Scientist: The target is an LmbE family protein from Gammaproteobacteria: MIFNATKRALFISAHPDDTEFGAAGLVRVLIEKGVEVHLAVLSNPVESLPAGTDPQKLLNEQRASAEILGLKSDIHFYNYPVRKFSYYRQEILEDLIKLRESIKPDLVVTSSENDYHQDHNTLACEAIRAFKQATLLGYTHPWNTRKVVGNVFFELSEDNLSKKIEAISVFESQSQRSYSQPNVIGSLAIEAGIASGFHYAERFELVTMSVKND

The starting minibinder is: MSVEYPFTDDDGIRYRFRFADASSGDPDLVNLIIRIHDPASGSSVVIIYPDLTEAEARAQARRWFGDRARPV

A model of the two together, with the target as the first chain:
């Protein structure tokens, strides 16, 4: 199912670094298994950058992060206005359907429905509509949820966690956030490990499970 | 009491499920804990479903290992 049927995986971020925080460990697990991994990023929040900063800085950091993780495909970039995704539900859905048709992913991993950021929630809801025939997982960001939900735990190796930490670290424009520190990322992986019987893990919500292996 | 039920699918993926005490504390319910292991890569996944009847837990576990799995 998740291991033996997955040939193509699509990770979707509302904003740059969302996948890195939520799922970079799983990205590493899949790449090590020879899975074709794709990334889509729906916005470029230039307002999160200091005044006078190159407006391409965050996108270039996203490219550098994807290179560290070992993604071989070009990143699918979009430019939806941040904090306004809920005004663009239909356009987002249509772009997700185009990604579905061009990539034909067996596994899709994106924001959780339980994330209270309006852009993350909008993306999660439209992904449910677009990816009914794939396995769909939701990653959680603990700073964006009031309730930890998630019942699927992927074991991470020390190398998987190290690559996640390194990939997050290239977002220098975002380094002021307390949750980007290596010890915080490591502690979240240990907590998920305790909950699942692993040393390190990443936690996901199972939204849809596809059983279409052959 | 924790009894594991091992299965292997046609691709060699190993499934184990067990019942644990329900999160609610209800003695008529169980938590279903599923472990999936790929020996080829060494990768593992755990899935947890709280507060199911035993019948619901068995049905849910079968969704993960499917019709292709064989008892070990």
């Amino acid at each position: 199912m998740i291991f033996n049927a997955t040939k193509r995986a699509l990770f979707i971020s509302a904003h740059p670094d969302d996948t890195e925080f939520g799922a970079a460990g799983l990205v590493r697990v899949l790449i090590e298994k020879g899975v074709e991994v794709h990334l889509a990023v729906l916005s470029n929040p230039v307002e999160s950058l200091p005044a006078g900063t190159d407006p391409q800085k965050l996108l270039n950091e996203q490219r550098a992060s994807a290179e560290i993780l070992g993604l071989k495909s070009d990143i699918h970039f979009y430019n939806y206005p941040v904090r306004k995704f809920s005004y663009y539900r239909q356009e987002i859905l249509e772009d997700l359907i185009k990604l579905r048709e061009s990539i034909k992913p067996d596994l899709v991993v994106t924001s959780s429905e339980n994330d209270y950021h309006q852009d993350h929630n909008t993306l999660a809801c439209e992904a449910i509509r677009a990816f009914k025939q794939a396995t769909l997982l939701g990653y959680t960001h603990p700073w964006n949820t009031r309730k930890v939900v998630g019942n699927v735990f992927f074991e991470l190796s020390e190398d998987n966690l190290s690559k996640k930490i390194e990939a997050i670290s290239v977002f220098e424009s975002q380094s002021q956030r307390s949750y980007s520190q290596p010890n915080v990322i490591g502690s979240l992986a240990i907590e998920a490990g305790i909950a699942s019987g692993f040393h390190y893990a990443e936690r996901f919500e199972l939204v849809t499970m596809s059983v279409k292996n052959d | 009491m924790s009894v594991e039920y091992p299965f292997t699918d046609d691709d060699g993926i190993r499934y184990r499920f067990r019942f644990a005490d329900a999160s609610s504390g209800d003695p008529d319910l169980v938590n279903l804990i599923i472990r999936i292991h790929d020996p080829a890569s060494g990768s593992s996944v755990v899935i947890i479903y709280p507060d199911l009847t035993e019948a619901e837990a068995r049905a849910q576990a079968r969704r993960w290992f499917g019709d292709r799995a064989r008892p070990v």

All structures and binding effects here come from computation, not measurement.

True or false: with I36T, S41L and R63E, the binder is predicted to bind less well.

Colleague: True, far less well, so the starting design remains our template. Ile36, on the binder's third strand, packs against target Phe3, loop residue Ser41 hydrogen-bonds to target Lys33, and helix residue Arg63 only grazes the target. Threonine is less hydrophobic and leucine cannot make that bond, but without a reliable pose the cause is uncertain.

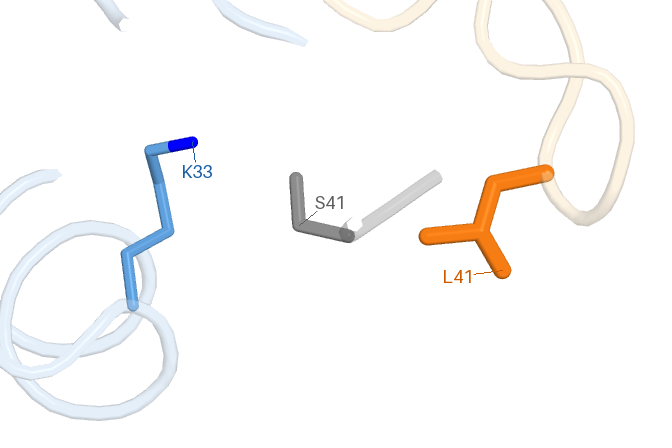
S41L near target Lys33, laid onto the template's pose, with the old side chain gray, the new orange and target residues blue. Only one of the repeated predictions is pictured each time, with dashes for its possible hydrogen bonds; the description keeps to bonds found in a majority of the models.

Scientist: Do V46I and R68H weaken or strengthen predicted binding?

Colleague: They weaken it, so the template stays. Position 46, on the fourth strand, keeps its backbone bond to target Phe153 but stops packing against it, suggesting isoleucine fits less neatly. His68 loses arginine's faint contact with target Asp214.

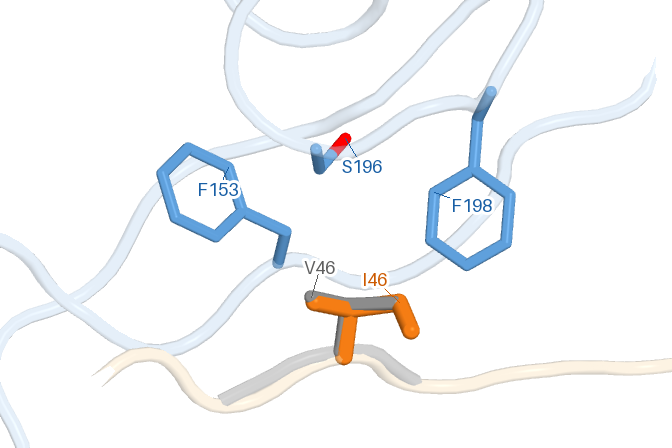
V46I with target Phe153, Ser196 and Phe198.

Scientist: If we swap in I36V and Y49R, is the binder expected to hold on differently?

Colleague: Yes, much more poorly, with no trustworthy pose, so we drop both. Valine shortens the side chain against target Phe3, while arginine puts a charge where Tyr49 brushes target Asn151 and Leu206. Either could be responsible.

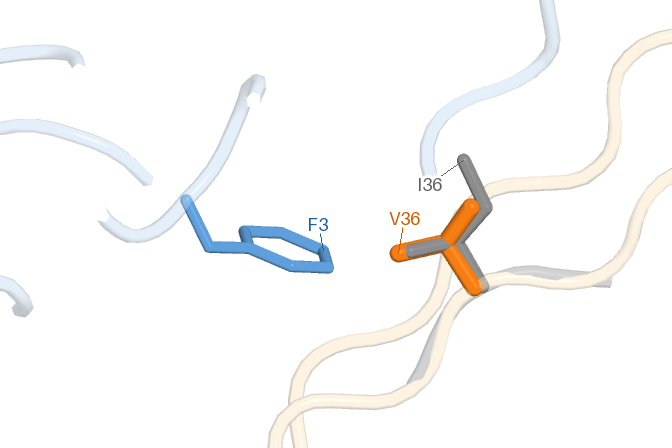
I36V with target Phe3.

Scientist: How's predicted binding affected by D9W, V46T and I48A?

Colleague: Negatively, and none is kept. Trp9 packs on target Met1, and Thr46 adds a hydrogen bond to target Ser196's backbone. However, positions 46 and 48 both stop packing on target Phe153, which may outweigh those gains.

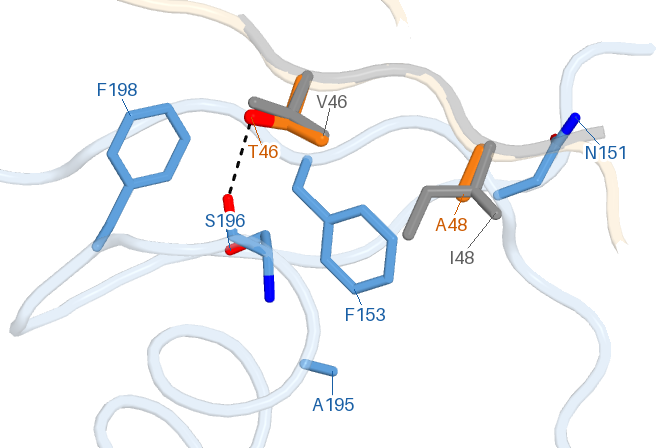
V46T and I48A with target Asn151, Phe153, Ser196 and Phe198.

Scientist: True or false: D38W with S44H lowers predicted binding.

Colleague: True, sharply, so we discard them. Tryptophan cannot replace Asp38's salt bridge to target Lys33, and histidine adds bulk where Ser44 pairs with target Glu155's backbone. The pose is too uncertain to say which matters.

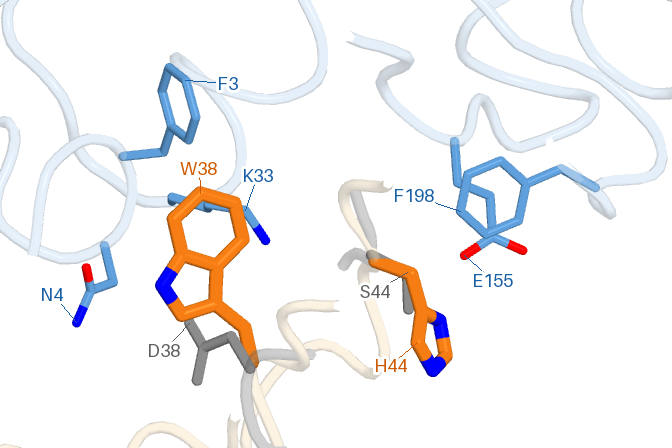
S44H and D38W with target Phe3, Lys33, Glu155 and Phe198.

Scientist: Do I36Y, I48A, Y49I and R63E strengthen or weaken modelled binding?

Colleague: They weaken it greatly, and the template stands. They alter the side chains packing on target Phe3 and Phe153, plus two marginal contacts, but no dependable pose emerges to separate their effects.

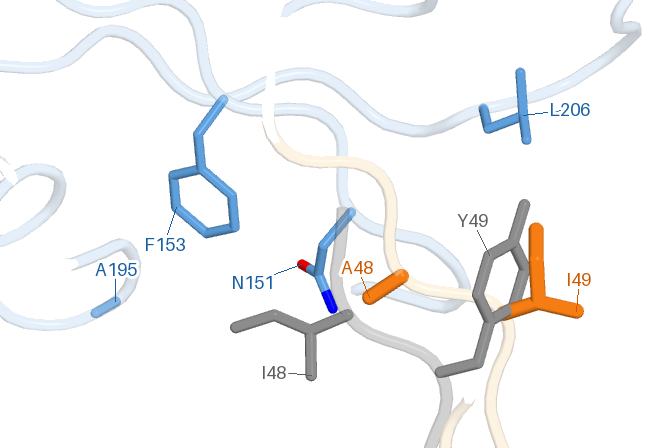
I48A and Y49I with target Asn151, Phe153 and Leu206.

Scientist: With Y15F and I48H, does the predicted hold change?

Colleague: Yes, it loosens, so neither stays. Phe15 packs on target Met1, and His48 preserves the contacts with target Asn151 and Phe153. Binder Ile47 loses its packing on Asn151, but the contacts offer little explanation otherwise.

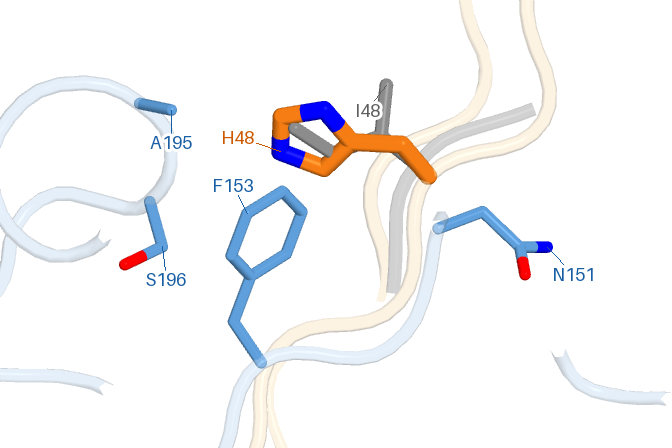
I48H with target Asn151 and Phe153.

Scientist: What do M1S and S43A do to predicted binding?

Colleague: They improve it, and both enter the template. Binder position 1 has no stable contact either way. Position 43 still packs on target Phe3, and shedding a hydroxyl may suit that hydrophobic ring. The gain comes despite binder Ser41 losing its hydrogen bond to target Lys33.

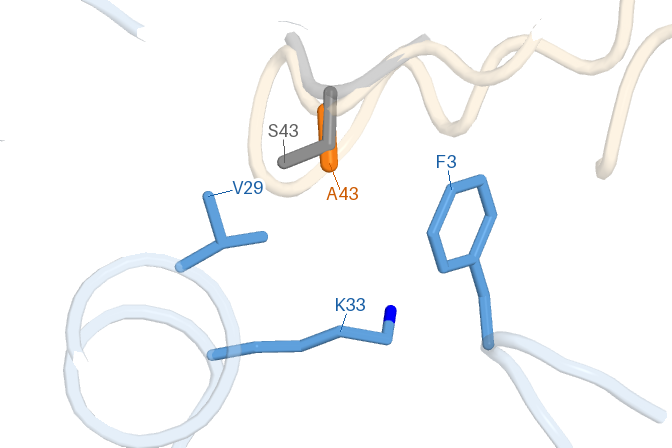
S43A with target Phe3, Val29 and Lys33.

Scientist: True or false: F7Y, V45A and I47V leave predicted binding below the template's.

Colleague: False; it improves, and we keep all three. Position 7 makes no steady contact here. Ala45 retains target Phe3 and Phe154 but loses Phe153, and Val47 retains target Val152 but loses Asn151. Smaller side chains may let the binder settle differently: its Asp11, Ile13 and Tyr15 gain contacts with target Ala5, Phe3 and Met1, respectively, though a few others disappear.

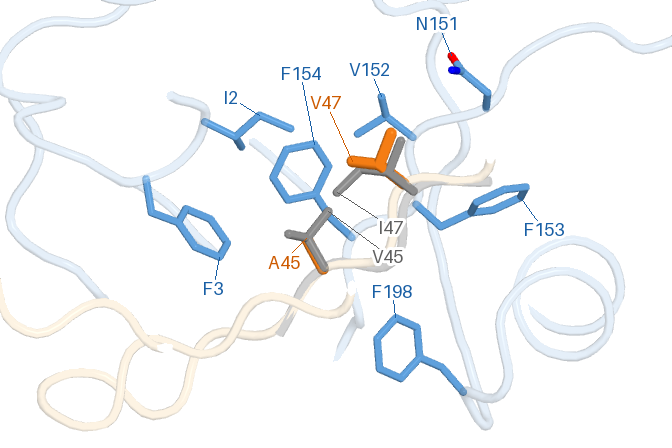
V45A and I47V with target Phe3, Val152, Phe153 and Phe154.

Scientist: Do V3Q, P6A, R14E and F17Y weaken or strengthen computed binding?

Colleague: They strengthen it and join the template. None touches the target consistently, before or after, so contacts don't explain this. An effect on the binder's own fold is possible.

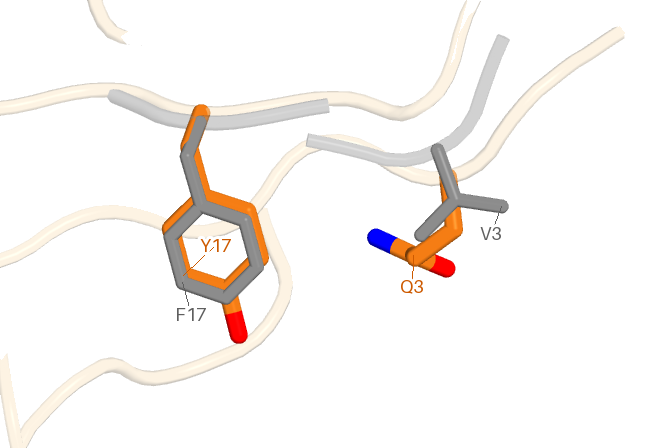
V3Q and F17Y, with no target residue close enough to draw.

Scientist: If we swap in A43L, A45Q, R63Q and R68N, is the expected grip different?

Colleague: Yes, far weaker, so all are dropped. Leu43 trades target Phe3 for Val29, Gln45 puts a larger, polar group against target Phe3 and Phe154, and Asn68 loses a salt bridge to target Asp214. Position 63 remains peripheral. Binder Asp11 and Ile13 also lose their recently gained contacts, perhaps through crowding.

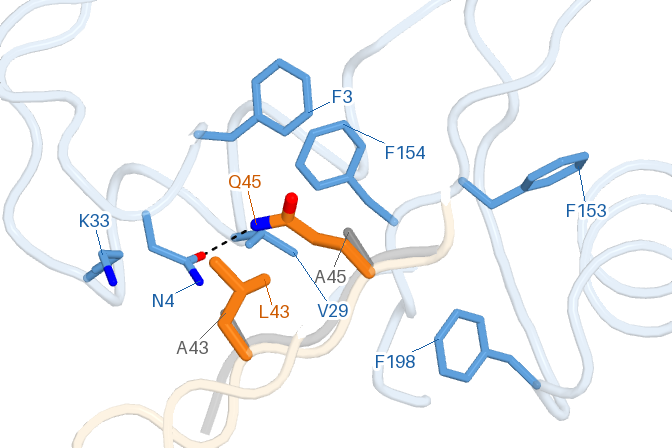
A45Q and A43L with target Phe3, Val29 and Phe154.

Scientist: How's predicted binding affected by I36T and Y49F?

Colleague: Negatively; the template is unchanged. Phe49 gains packing on target Leu206, but Thr36 touches target Met1 instead of Phe3, and binder Ile13 also loses Phe3. That ring probably prefers hydrophobic cover.

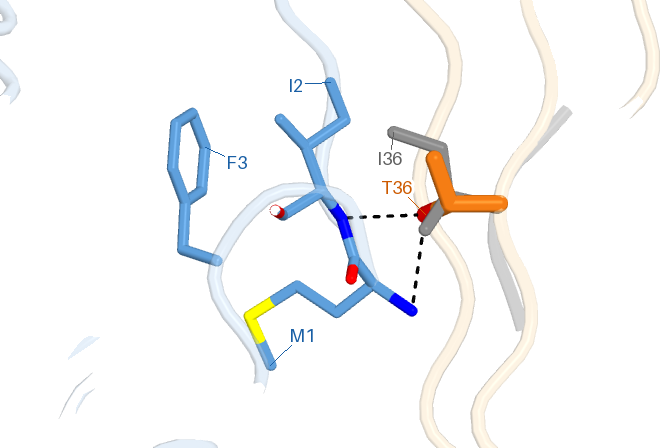
I36T with target Met1, Ile2 and Phe3.

Scientist: True or false: with D9E, D38F and Y49F, predicted binding falls.

Colleague: True, steeply, so we leave them out. Glu9 loses aspartate's hydrogen bond to target Asn4, and Phe38 exchanges the salt bridge to target Lys33 for packing on Phe3. Phe49 again reaches target Leu206, but the added packing apparently cannot compensate.

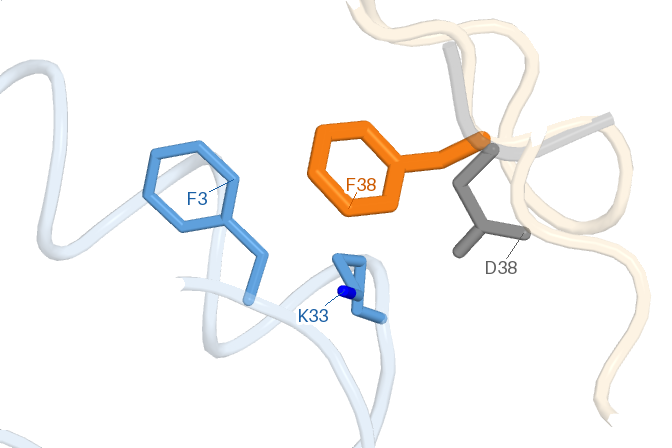
D38F with target Phe3 and Lys33.

Scientist: Do V47P and R68T strengthen or weaken predicted binding?

Colleague: They weaken it severely, leaving no credible pose, and neither is kept. Val47 packs on target Val152 within the pairing strand, which proline would probably distort. Threonine also gives up Arg68's salt bridge to target Asp214.

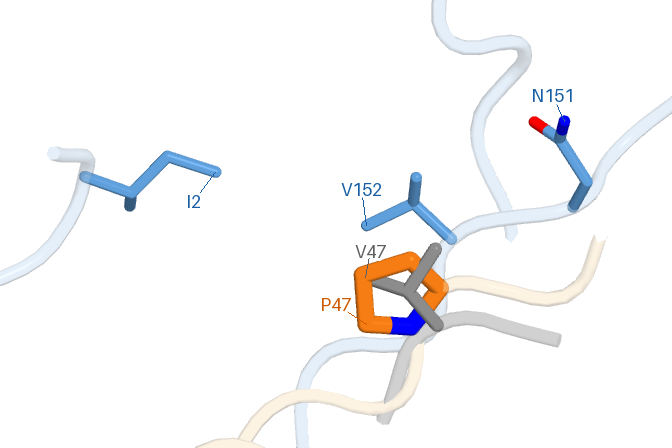
V47P with target Ile2, Asn151 and Val152.

Scientist: With D10E, A43Q and V46I, does the modelled hold differ?

Colleague: Yes, it slips, so the template stays. Glu10 escapes the like charge of target Asp214, and Ile46 keeps valine's contacts. Gln43 reaches target Val29, Glu32 and Lys33 but abandons Phe3, which may be the more valuable partner.

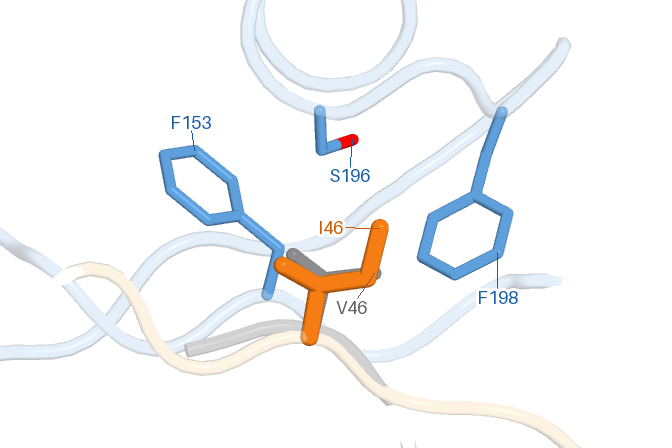
V46I with target Phe153, Ser196 and Phe198.

Scientist: How do A43E and I48A affect predicted binding?

Colleague: Very negatively, and both are dropped. Glu43 forms a salt bridge with target Lys33, but leaves Phe3 and approaches the negative charge of target Glu32. Ala48 keeps its backbone bonds to target Asn151 while losing its packing on Phe153.

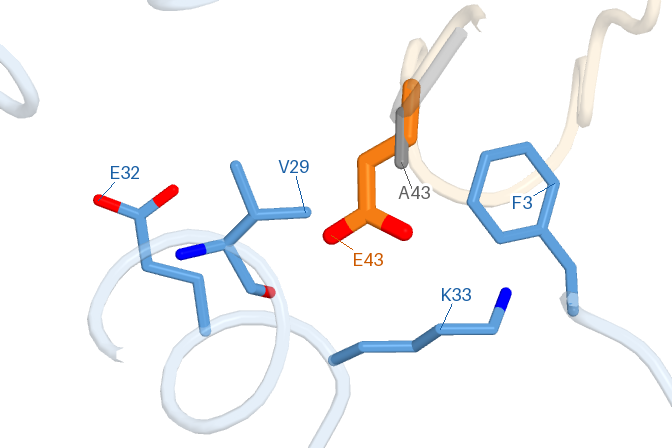
A43E with target Phe3, Val29, Glu32 and Lys33.

Scientist: True or false: D9S with R63H is expected to bind less well.

Colleague: False; it is predicted to bind better, and both enter the template. Ser9 gives up the hydrogen bond to target Asn4, and position 63 still only skims target Met209 and Val211. Binder Tyr15 now hydrogen-bonds to the backbone of target Ile2 and Asn4, perhaps because the smaller serine leaves room.

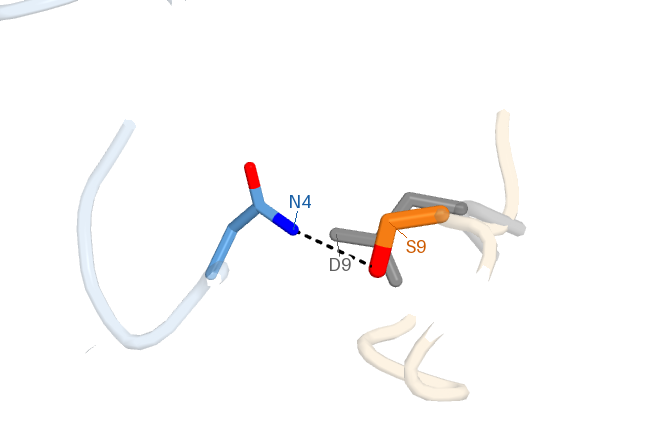
D9S with target Asn4.

Scientist: Do S44F and W64Y weaken or strengthen predicted binding?

Colleague: They weaken it, so neither stays. Phe44 adds packing on target Glu155. Tyr64, on the helix, keeps target Met209 and gains Val211 but loses Met1 and Ile2, which tryptophan's larger ring reaches. Binder Tyr15 also loses its bond to target Asn4.

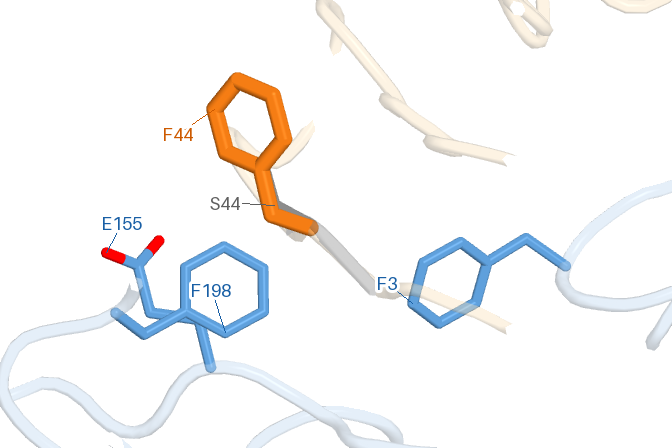
S44F with target Phe3, Glu155 and Phe198.

Scientist: Which design comes out best overall?

Colleague: The template from the D9S and R63H step, which also carries M1S, V3Q, P6A, F7Y, R14E, F17Y, S43A, V45A and I47V. It is predicted to bind far better than the start, with a confidently modelled interface: SSQEYAYTSDDGIEYRYRFADASSGDPDLVNLIIRIHDPASGASAVVIYPDLTEAEARAQARHWFGDRARPV

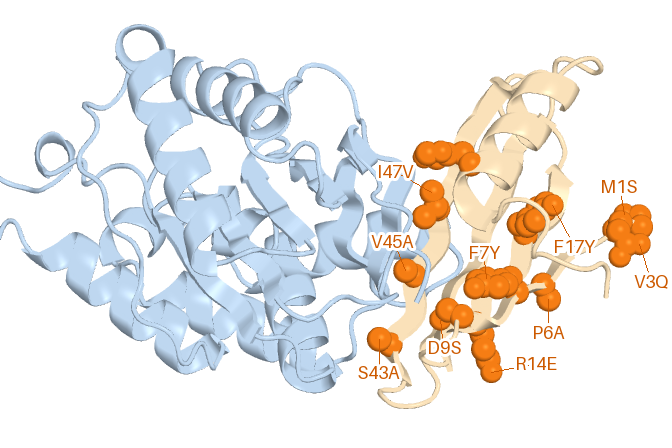
The final complex, with the target pale blue, the binder pale orange and side chains differing from the start as orange spheres.

Scientist: So what does this target want from a binder?

Colleague: The predictions favor a strand whose positions 44, 46 and 48 pair with the backbone of target Glu155, Phe153 and Asn151. Along it, they favor alanine at 43 and 45 against target Phe3, serine at 44 and valine at 46 against Phe198, valine at 47 against Val152, and isoleucine at 48.

The target's N-terminus takes hydrophobic cover from binder Ile13, Ile36 and Trp64, plus hydrogen bonds from Asp11 and Tyr15. Binder Asp38 supplies a negative charge for target Lys33.

Edits mostly come in groups, so individual blame is tentative. Still, the predictions argue against larger side chains at 43 to 45, proline in the pairing strand, replacing Ile36 or Ile48, and trading Asp38's charge for an aromatic ring.